# Side-chain changes in a nanobody against adenylyl-sulfate kinase

An aspartate stood out in this site on adenylyl-sulfate kinase from Cellulomonas: a charged residue following three nonpolar ones on a strand, beside a helix rich in alanine and leucine. A nanobody modelled against this surface was varied by a script, with each trial built on the best design so far, the incumbent. Every structure and outcome here came from computation, and none from an experiment.

Target sequence: MHDVHSTSGSRPALVVLGGLPGSGKTTLARGVARALRAVHVRVDTVEQAVLHSSLGVPAVAEAGYAAAMGVAADNLRLGLDVVADSVNPVAASQDGWRWVGAESGARVVEILVVCTDPVAHRGRVEGREADIPGHVQPTWEGVATTELDAWASAAVLDTAGATPEESVAAALALVARER

Starting binder: EVQLVESGGGLVQPGGSLRLSCAASGFTSDDYIEYWVRQAPGKGLEWVATIISDGRTTYYVDSVKGRFTISRDNAKKSLYLQMNSLRAEDTAVYYCARLDAPPDPEYISVAPNTYRGQGTLVTVSS

Predicted complex (target, then binder):
């Protein structure tokens, strides 16, 4: 069977995920990346590499986002889909991903991942184990008090009460509709 | 009353084929996505394949690519999963599922808009 959409020169997708720790964002990012065979660019991975390096810096500021955006752009220019996985707490980072998409010829799909069940959200935050060695996990109190800039261009995906698989299916629908 | 009813499961030898069907009834929305998940004995749910409302765009988990095909017949309101070259690790209860969502929604609440059938057992064994 021949899929006309997959063979007719479609632009690569830049799927930009945002959301607080414990929203289900990274689990969703992995599922979507597997389904698309996309490059998973996780800002936490970049930031932890810098923090654990011989540079000896106490913080990375915007460097993790800048590096992740550069990696994403390189892969998009090769025609590879990219899933960008980060909190995206401020308009500057949100705008930065859109700029990456525009400059790389990608279509941009922005998804704000939330969990509107506070008990489930707390359980996810407190039950998390580090999958990046040395990465200090946030506390629920830290997560609960974090405010994000408005992200008007993002679709909101609420994972409360859903399995990871159900959330991946929903995210894939959002990816497909941007065509 | 909304229903999703799976059928077509059974016992099959490795390398064999099965076709699963899912009949949808009672739904009033034409804006939805459909997918298959499976649960192997003693394991959690695994997403298998998705087809979106345009009936053309499909996604698959890596372990089934090239072997499984998801399709839909809009006239019959039926979803299918053609499973070829079956392996022992494909043994699972297979559930069809549906997410009702309007085109281009600004907000998706996944759980309250998701429906899942009762499942059909596929056993791949010598």
């Amino acid at each position: 069977m021949h899929d006309v959409h997959s063979t007719s020169g479609s632009r690569p997708a830049l799927v930009v995920l945002g959301g607080l720790p414990g929203s289900g964002k990274t689990t969703l990012a992995r599922g979507v990346a597997r389904a698309l065979r996309a490059v998973h660019v996780r800002v936490d991975t970049v930031e932890q590499a810098v923090l654990h390096s011989s540079l000896g810096v106490p913080a990375v500021a915007e460097a993790g986002y800048a590096a992740a955006m550069g990696v994403a752009a390189d892969n998009l220019r090769l025609g590879l889909d990219v899933v960008a996985d980060s909190v995206n707490p401020v308009a500057a980072s949100q705008d930065g991903w859109r700029w990456v998409g525009a400059e790389s010829g990608a279509r941009v799909v922005e998804i704000l991942v939330v969990c509107t069940d506070p008990v489930a959200h707390r359980g996810r935050v407190e039950g998390r184990e580090a999958d990046i060695p040395g990465h200090v996990q946030p506390t629920w109190e830290g997560v609960a008090t974090t405010e994000l800039d408005a992200w008007a261009s993002a679709a909101v995906l609420d994972t409360a009460g859903a399995t990871p698989e159900e959330s991946v299916a929903a995210a894939l629908a959002l990816v497909a509709r941007e065509r | 009353e909304v229903q999703l009813v799976e059928s077509g499961g059974g016992l099959v030898q490795p390398g064999g084929s099965l076709r699963l069907s899912c009949a949808a009834s009672g739904f009033t929305s034409d804006d939805y996505i459909e997918y298959w998940v499976r649960q192997a004995p003693g394991k959690g749910l695994e997403w298998v394949a998705t087809i979106i409302s345009d009936g053309r765009t499909t996604y698959y988990v890596d372990s089934v690519k090239g072997r499984f095909t998801i399709s839909r017949d809009n006239a019959k309101k039926s979803l299918y999963l053609q499973m070829n070259s079956l392996r022992a690790e494909d043994t699972a209860v297979y559930y069809c599922a549906r997410l009702d969502a309007p085109p281009d929604p600004e907000y998706i609440s996944v759980a309250p808009n998701t429906y899942r059938g009762q499942g059909t057992l596929v056993t791949v064994s010598s």

In the starting model, the binder's CDR3 loop ran along that strand, with Glu106, Ile108 and Val110 making backbone hydrogen bonds to target Val156 or the aspartate, Asp158. CDR1, CDR2 and framework Trp47 rested against the target's helices.

## Trial 1: threonine in place of Pro102, glutamate in place of Pro105

Threonine in place of Pro102 and glutamate in place of Pro105 on the binder raised predicted binding over the starting design. Both CDR3 prolines had only grazed target Arg177, with Pro105 also brushing target Ala155 and Leu174. Neither replacement held a steady contact, although framework Leu45 now met target Glu165. The local contacts did not explain the gain. This variant became the incumbent.

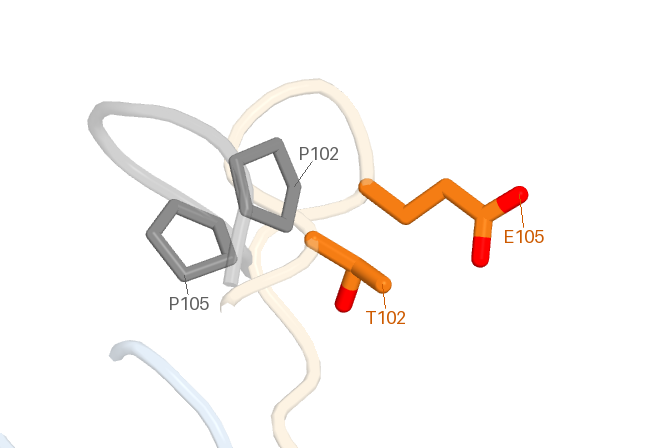
Threonine in place of Pro102 and glutamate in place of Pro105, with old side chains gray and new ones orange; target residues, otherwise blue, are too distant to appear. Throughout, dashed lines are the polar contacts of just the one model drawn; some don't hold up in repeat predictions, and the text doesn't count them.

## Trial 2: leucine in place of Ala101, proline in place of Glu105

The variant with leucine in place of Ala101 and proline in place of Glu105 gained predicted affinity. Neither old CDR3 residue had engaged the target consistently. Leu101 now reached Ala173 on the target helix, and the restored Pro105 hydrogen-bonded through its backbone to target Arg177. Either contact could have helped, and both mutations were carried forward alongside Thr102.

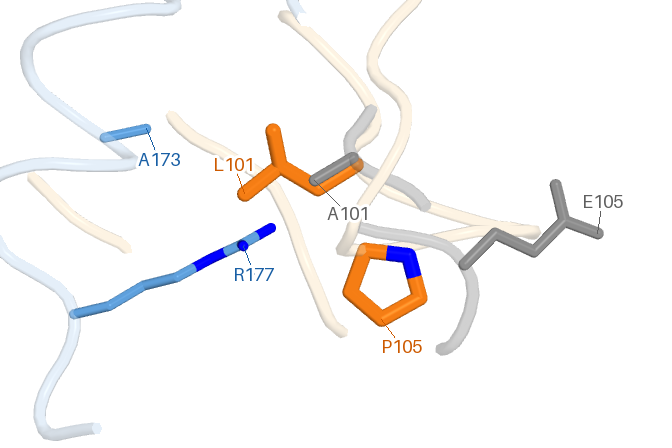
Leucine in place of Ala101 and proline in place of Glu105, with target Ala173 and Arg177.

## Trial 3: leucine in place of Ile108, glycine in place of Ala111

Relative to the incumbent, leucine in place of Ile108 with glycine in place of Ala111 was predicted to disfavor complex formation. Leu108 kept the backbone bonds to the strand and the contact with target Leu174, and added target Ala170. Binder Tyr107 and Val110 also gained contacts. However, Ala111 had nestled against target Gly161 and Ala162, which glycine only skimmed. Losing that methyl group, or loosening CDR3, may have outweighed the additions, though leucine could share the blame.

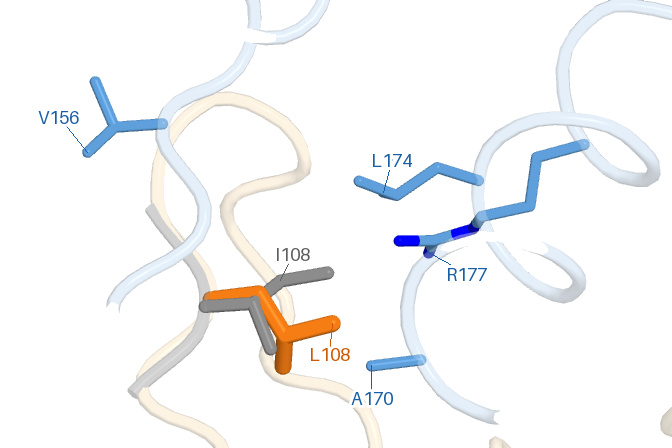
Leucine in place of Ile108, with target Val156, Ala170, Leu174 and Arg177.

## Trial 4: leucine in place of Glu106, threonine in place of Val110

Leucine in place of Glu106 and threonine in place of Val110, both within CDR3, strongly disfavored predicted binding. Glu106 had made a backbone bond to target Val156 and a salt bridge to target Arg177. Val110 had bonded to the backbone of target Asp158 while sitting among target Leu157, Ala162, Glu166 and Ser167.

The variant bound differently in the model, with Leu106 against target Ala150 and Thr110 just reaching target Thr116. The lost charge pair or a hydroxyl in valine's snug site might have unseated the loop.

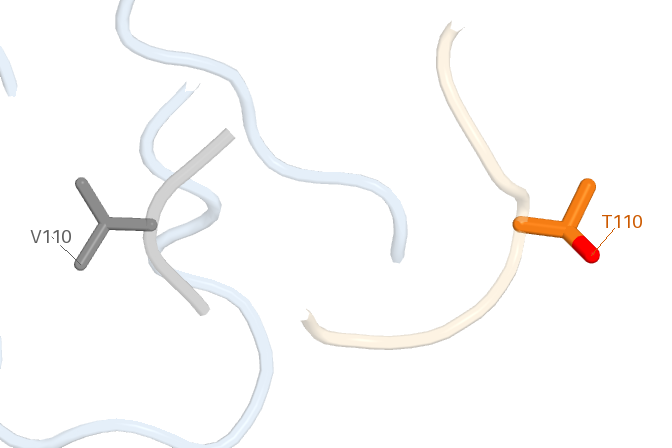
Threonine in place of Val110, with the old binder overlaid on the new pose and no target residue near enough to draw.

## Trial 5: valine in place of Tyr107

Valine in place of Tyr107 was judged detrimental to predicted binding. Like tyrosine, valine leaned on target Val156, but its CDR3 neighbors suffered: Pro105 lost its hydrogen bond to target Arg177, and Val110 lost touch with target Ser167. A short, branched side chain may have positioned the loop less well than a flat ring.

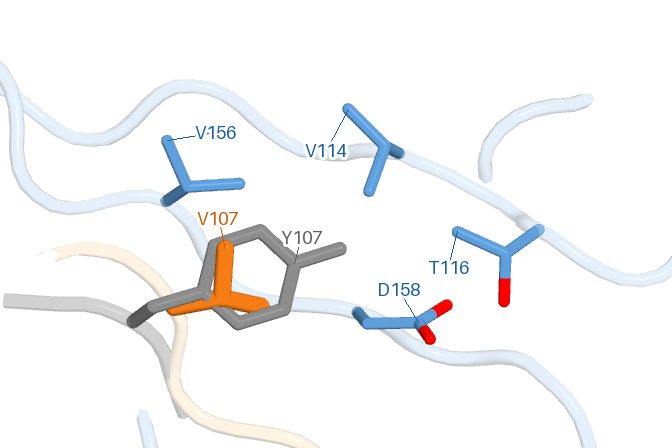
Valine in place of Tyr107, with target Val114, Thr116, Val156 and Asp158.

## Trial 6: asparagine in place of Tyr35, arginine in place of Ile108

With asparagine in place of Tyr35 and arginine in place of Ile108, the binder was expected to bind far less tightly. Tyr35 in CDR1 had covered target Glu166 and Ala169, while Ile108 had lain against target Leu174. The variant could not be placed reliably. Removing a broad ring and putting a charge into a nonpolar contact were both plausible causes.

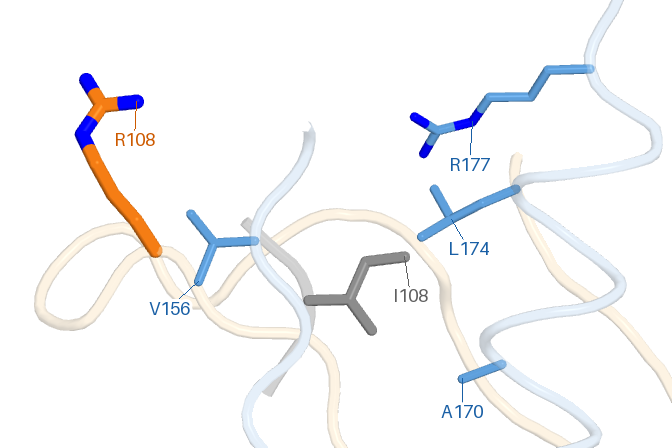
Arginine in place of Ile108, overlaid on the earlier pose with target Val156, Ala170, Leu174 and Arg177.

## Trial 7: valine in place of Ile33

Valine in place of Ile33 on the binder moved predicted binding up from the incumbent. In CDR1, isoleucine had touched target Ala169 and Ala173, whereas valine touched only Ala173. Fewer contacts did not obviously explain a gain, but a side chain one carbon smaller may have let the helix settle more comfortably. Val33 joined Leu101 and Thr102 in the incumbent.

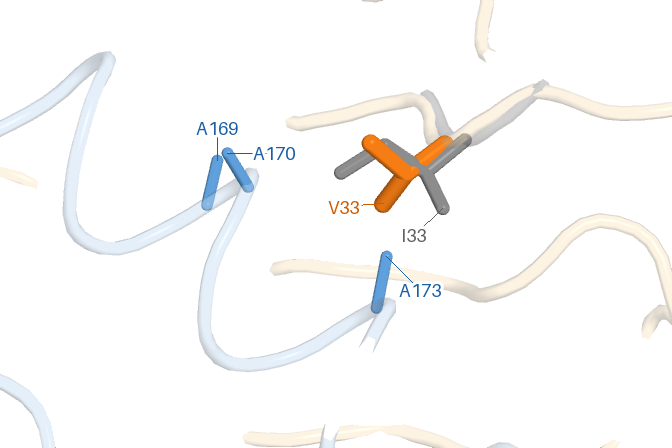
Valine in place of Ile33, with target Ala169, Ala170 and Ala173.

## Trial 8: arginine in place of Tyr35, leucine in place of Ala111

The variant with arginine in place of Tyr35 and leucine in place of Ala111 showed a large loss of predicted affinity. Arginine might in principle have paired with target Glu166, where tyrosine had rested, but no trustworthy complex emerged. Leucine also brought bulk to alanine's spot against target Gly161 and Ala162, so the cost could not be pinned on arginine.

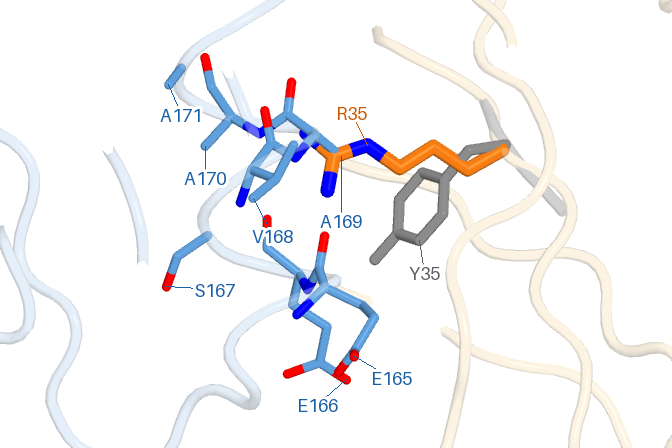
Arginine in place of Tyr35, overlaid on the earlier pose with target Glu165 through Ala171.

## Trial 9: tyrosine in place of Ser109

Relative to the incumbent, tyrosine in place of Ser109 seemed to strongly disfavor the modelled complex. Serine had made only glancing contact with target Asp158, yet the variant had no dependable binding geometry. Position 109 lay between two CDR3 residues bonded to the target strand, where a large ring may have disturbed the backbone pairing. A light contact did not mean a position was free to change.

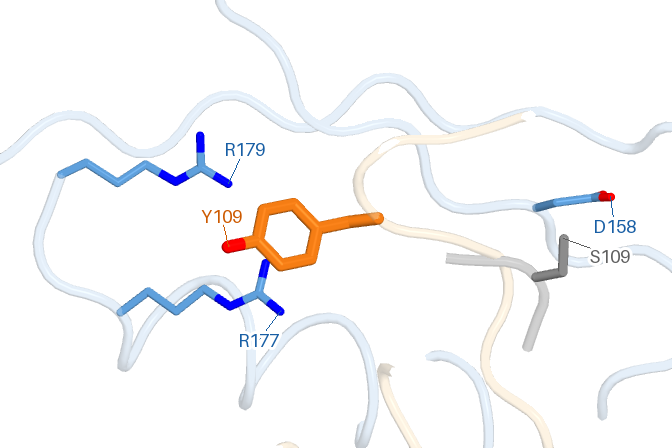
Tyrosine in place of Ser109, overlaid on the earlier pose with target Asp158, Arg177 and Arg179.

## Trial 10: serine in place of Ile108

Serine in place of Ile108, within CDR3, weighed heavily against predicted binding. Isoleucine had combined backbone bonds to target Val156 and Asp158 with packing against target Leu174, and without it the binder's placement became uncertain. Serine offered the same backbone groups, which suggested that the pairing needed support from a hydrophobic side chain. That reading also fitted the earlier variants, in which leucine kept the bonds and arginine gave no reliable complex.

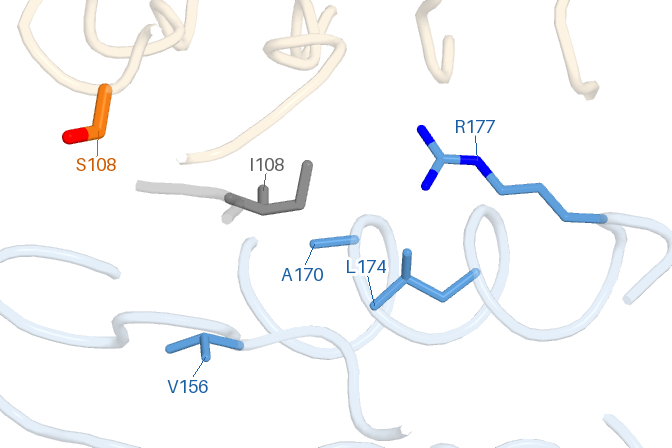
Serine in place of Ile108, overlaid on the earlier pose with target Val156, Ala170, Leu174 and Arg177.

## Trial 11: leucine in place of both Ile52 and Ala111

For leucine in place of both Ile52 and Ala111, the computed verdict was severely detrimental. Ile52 in CDR2 had sat on target Ala173 and Ala176, and Ala111 on target Gly161 and Ala162. No convincing arrangement replaced these contacts. One mutation only shifted a branch while the other added three carbons, making position 111 the likelier, though unproven, cause.

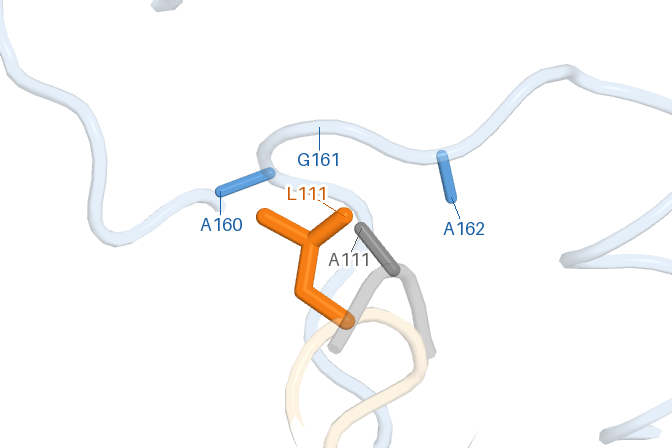
Leucine in place of Ala111, with target Ala160, Gly161 and Ala162.

## Trial 12: valine in place of Ala111

With valine in place of Ala111, the binder was expected to hold the target much less tightly. This mutation alone left the model unsure where the binder belonged. Alanine's methyl had lain directly against the target loop at Gly161 and Ala162, probably with no room for more. Crowding would also account for both Leu111 variants, while glycine may have left the same space underfilled.

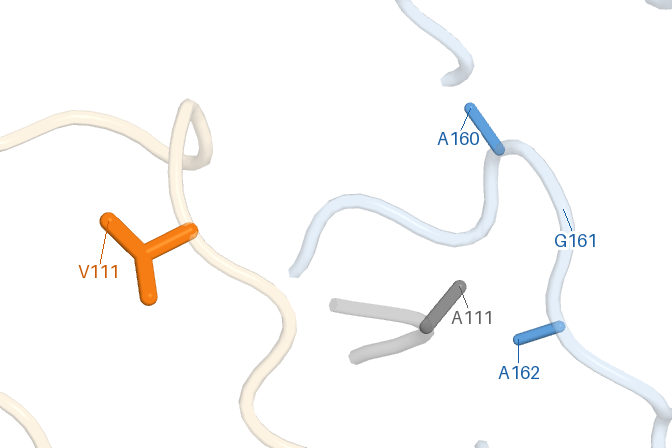
Valine in place of Ala111, overlaid on the earlier pose with target Ala160, Gly161 and Ala162.

## Trial 13: histidine in place of Tyr107

Histidine in place of Tyr107 on the binder left predicted binding about level with the incumbent. Tyrosine had lain across target Val156 and Asp158, and histidine retained only Val156. Since valine had also touched that residue but fared worse, a flat aromatic ring appeared to be the useful feature. The incumbent kept Tyr107.

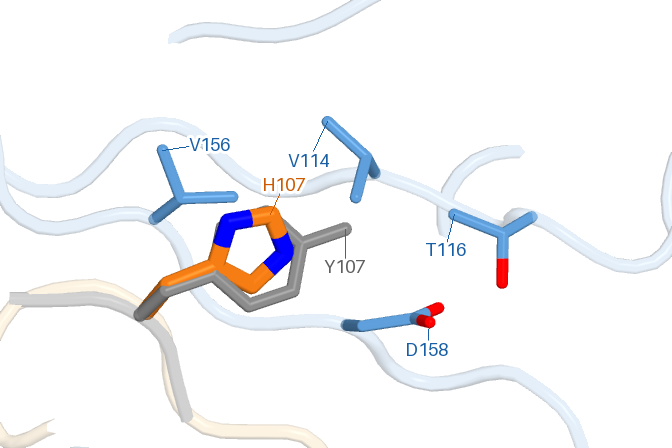
Histidine in place of Tyr107, with target Val114, Thr116, Val156 and Asp158.

## Trial 14: isoleucine in place of Tyr35, aspartate in place of Ser109

The variant with isoleucine in place of Tyr35 and aspartate in place of Ser109 suffered a steep loss of predicted affinity. Its contacts were too uncertain to read. Isoleucine may have failed to cover target Glu166 and Ala169 as tyrosine had, or aspartate may have been repelled by target Asp158, which the neutral serine had brushed.

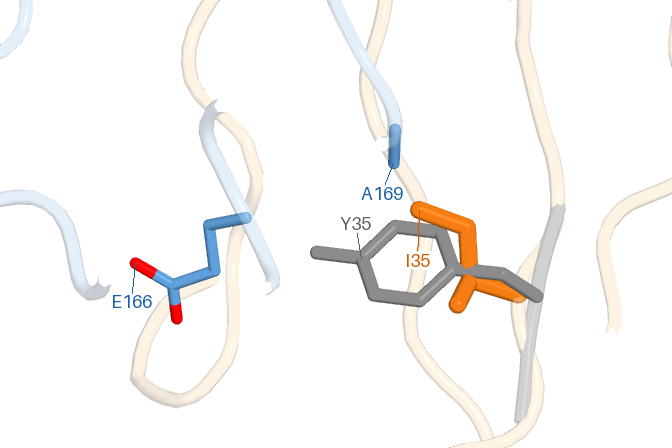
Isoleucine in place of Tyr35, overlaid on the earlier pose with target Glu166 and Ala169.

## Trial 15: lysine in place of Tyr107

Compared with the incumbent, lysine in place of Tyr107 was predicted to make complex formation much less favorable. A positive charge near target Asp158 looked reasonable on paper, but lysine formed no lasting contact, and tyrosine's packing against target Val156 and Asp158 disappeared. As with valine and histidine, the result pointed to a preference for a ring, which a flexible, charged chain could not mimic.

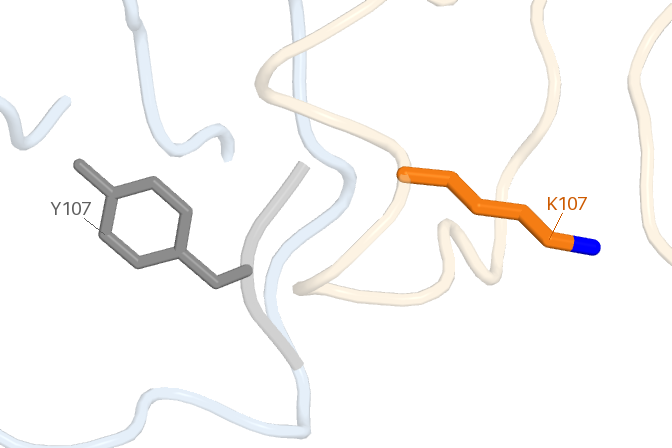
Lysine in place of Tyr107, with the old binder overlaid on the new pose and no target residue within drawing range.

## Trial 16: aspartate in place of both Glu106 and Ala111

Aspartate in place of both Glu106 and Ala111, within CDR3, sharply disfavored modelled binding. In this incumbent, Glu106 had bonded to the backbone of target Val156 and formed a salt bridge with target Arg179. The variant found no credible fit. Asp106 kept the charge but may have lacked the reach, while Asp111 added size and charge where even valine had been costly.

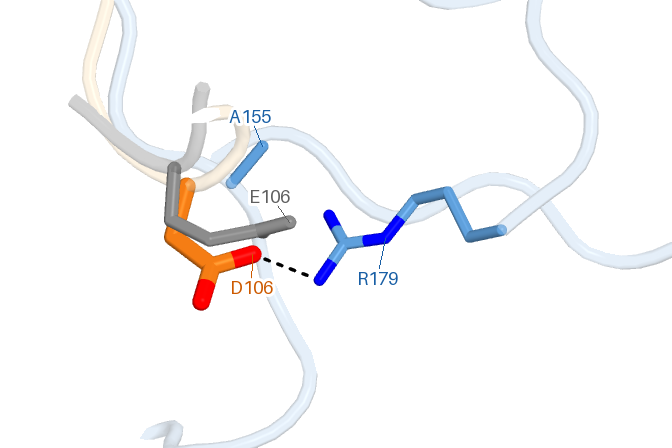
Aspartate in place of Glu106, with target Ala155 and Arg179.

## Trial 17: methionine in place of Tyr59, isoleucine in place of Pro105

Methionine in place of Tyr59 with isoleucine in place of Pro105 was rated highly detrimental to predicted binding. Tyr59 in CDR2 had spanned target Leu36 and Leu172, whereas methionine reached only Leu172. Ile105 rested against target Arg177 without proline's backbone hydrogen bond. Elsewhere, binder Tyr107 gained a hydrogen bond to target Asp158, and binder Thr114 left target Glu166. Reduced cover of the leucines or a less rigid CDR3 could have explained the drop.

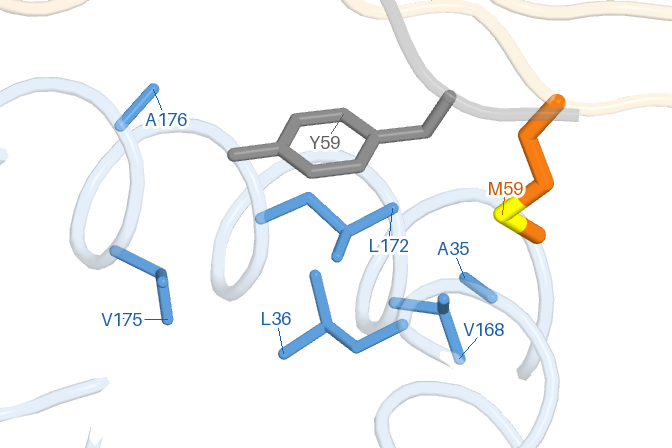
Methionine in place of Tyr59, with target Ala35, Leu36, Val168, Leu172, Val175 and Ala176.

## Trial 18: histidine in place of Val110

With histidine in place of Val110, the binder was expected to bind far more weakly. Valine had fitted among target Leu157, Ala162, Glu166 and Ser167 while its backbone bonded to target Asp158. Histidine yielded no well-defined complex, probably because its ring was too large or too polar for that niche. The earlier threonine variant was also consistent with a need for a compact, nonpolar residue.

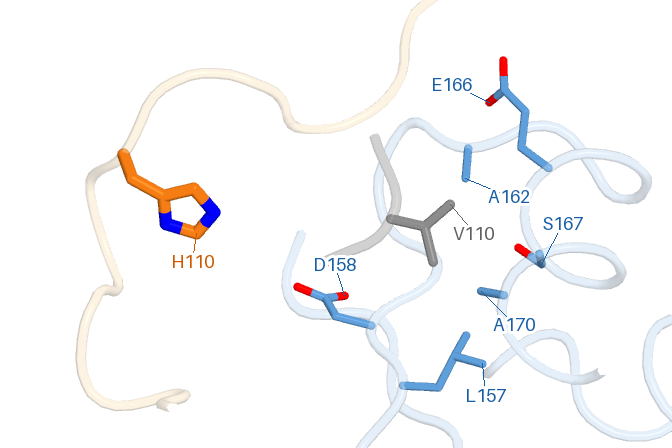
Histidine in place of Val110, overlaid on the earlier pose with target Leu157, Asp158, Ala162, Glu166, Ser167 and Ala170.

## The final design

The best design overall was the variant from trial 7, with valine in place of Ile33, leucine in place of Ala101 and threonine in place of Pro102. It ranked far above the start, and its interface was predicted with moderate confidence.

Final binder: EVQLVESGGGLVQPGGSLRLSCAASGFTSDDYVEYWVRQAPGKGLEWVATIISDGRTTYYVDSVKGRFTISRDNAKKSLYLQMNSLRAEDTAVYYCARLDLTPDPEYISVAPNTYRGQGTLVTVSS

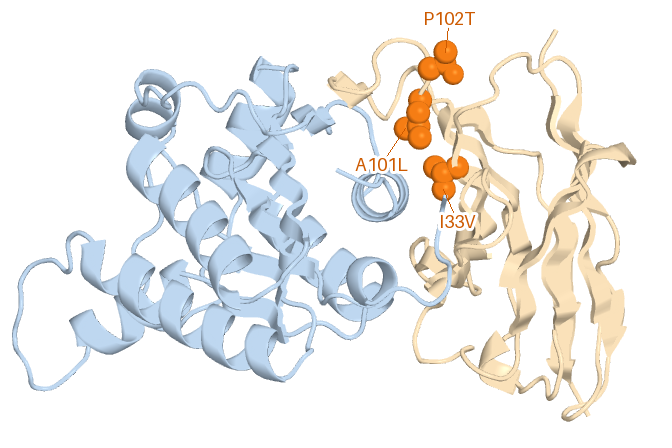
The whole final complex, with the target pale blue, the binder pale orange and the side chains that differ from the start as orange spheres.

## What this target wants from a binder

The predictions favored a CDR3 whose backbone paired with target Val156 and Asp158, supported by well-fitted side chains. On the binder, that meant an aromatic ring at 107, a hydrophobic residue such as isoleucine at 108, small serine at 109, compact valine at 110 and alanine at 111. Binder Pro105 and Glu106 engaged target Arg177 and Arg179, although neither was changed alone.

Against the target helices, the predictions preferred valine to isoleucine at binder position 33. They also favored keeping binder Tyr35, Ile52 and Tyr59 and adopting Leu101 and Thr102, but that evidence came only from paired mutations.

The changes to avoid, by these predictions, were concentrated along the paired stretch of CDR3: losing the ring at 107, making 108 or 110 polar, and adding bulk at 109 or 111.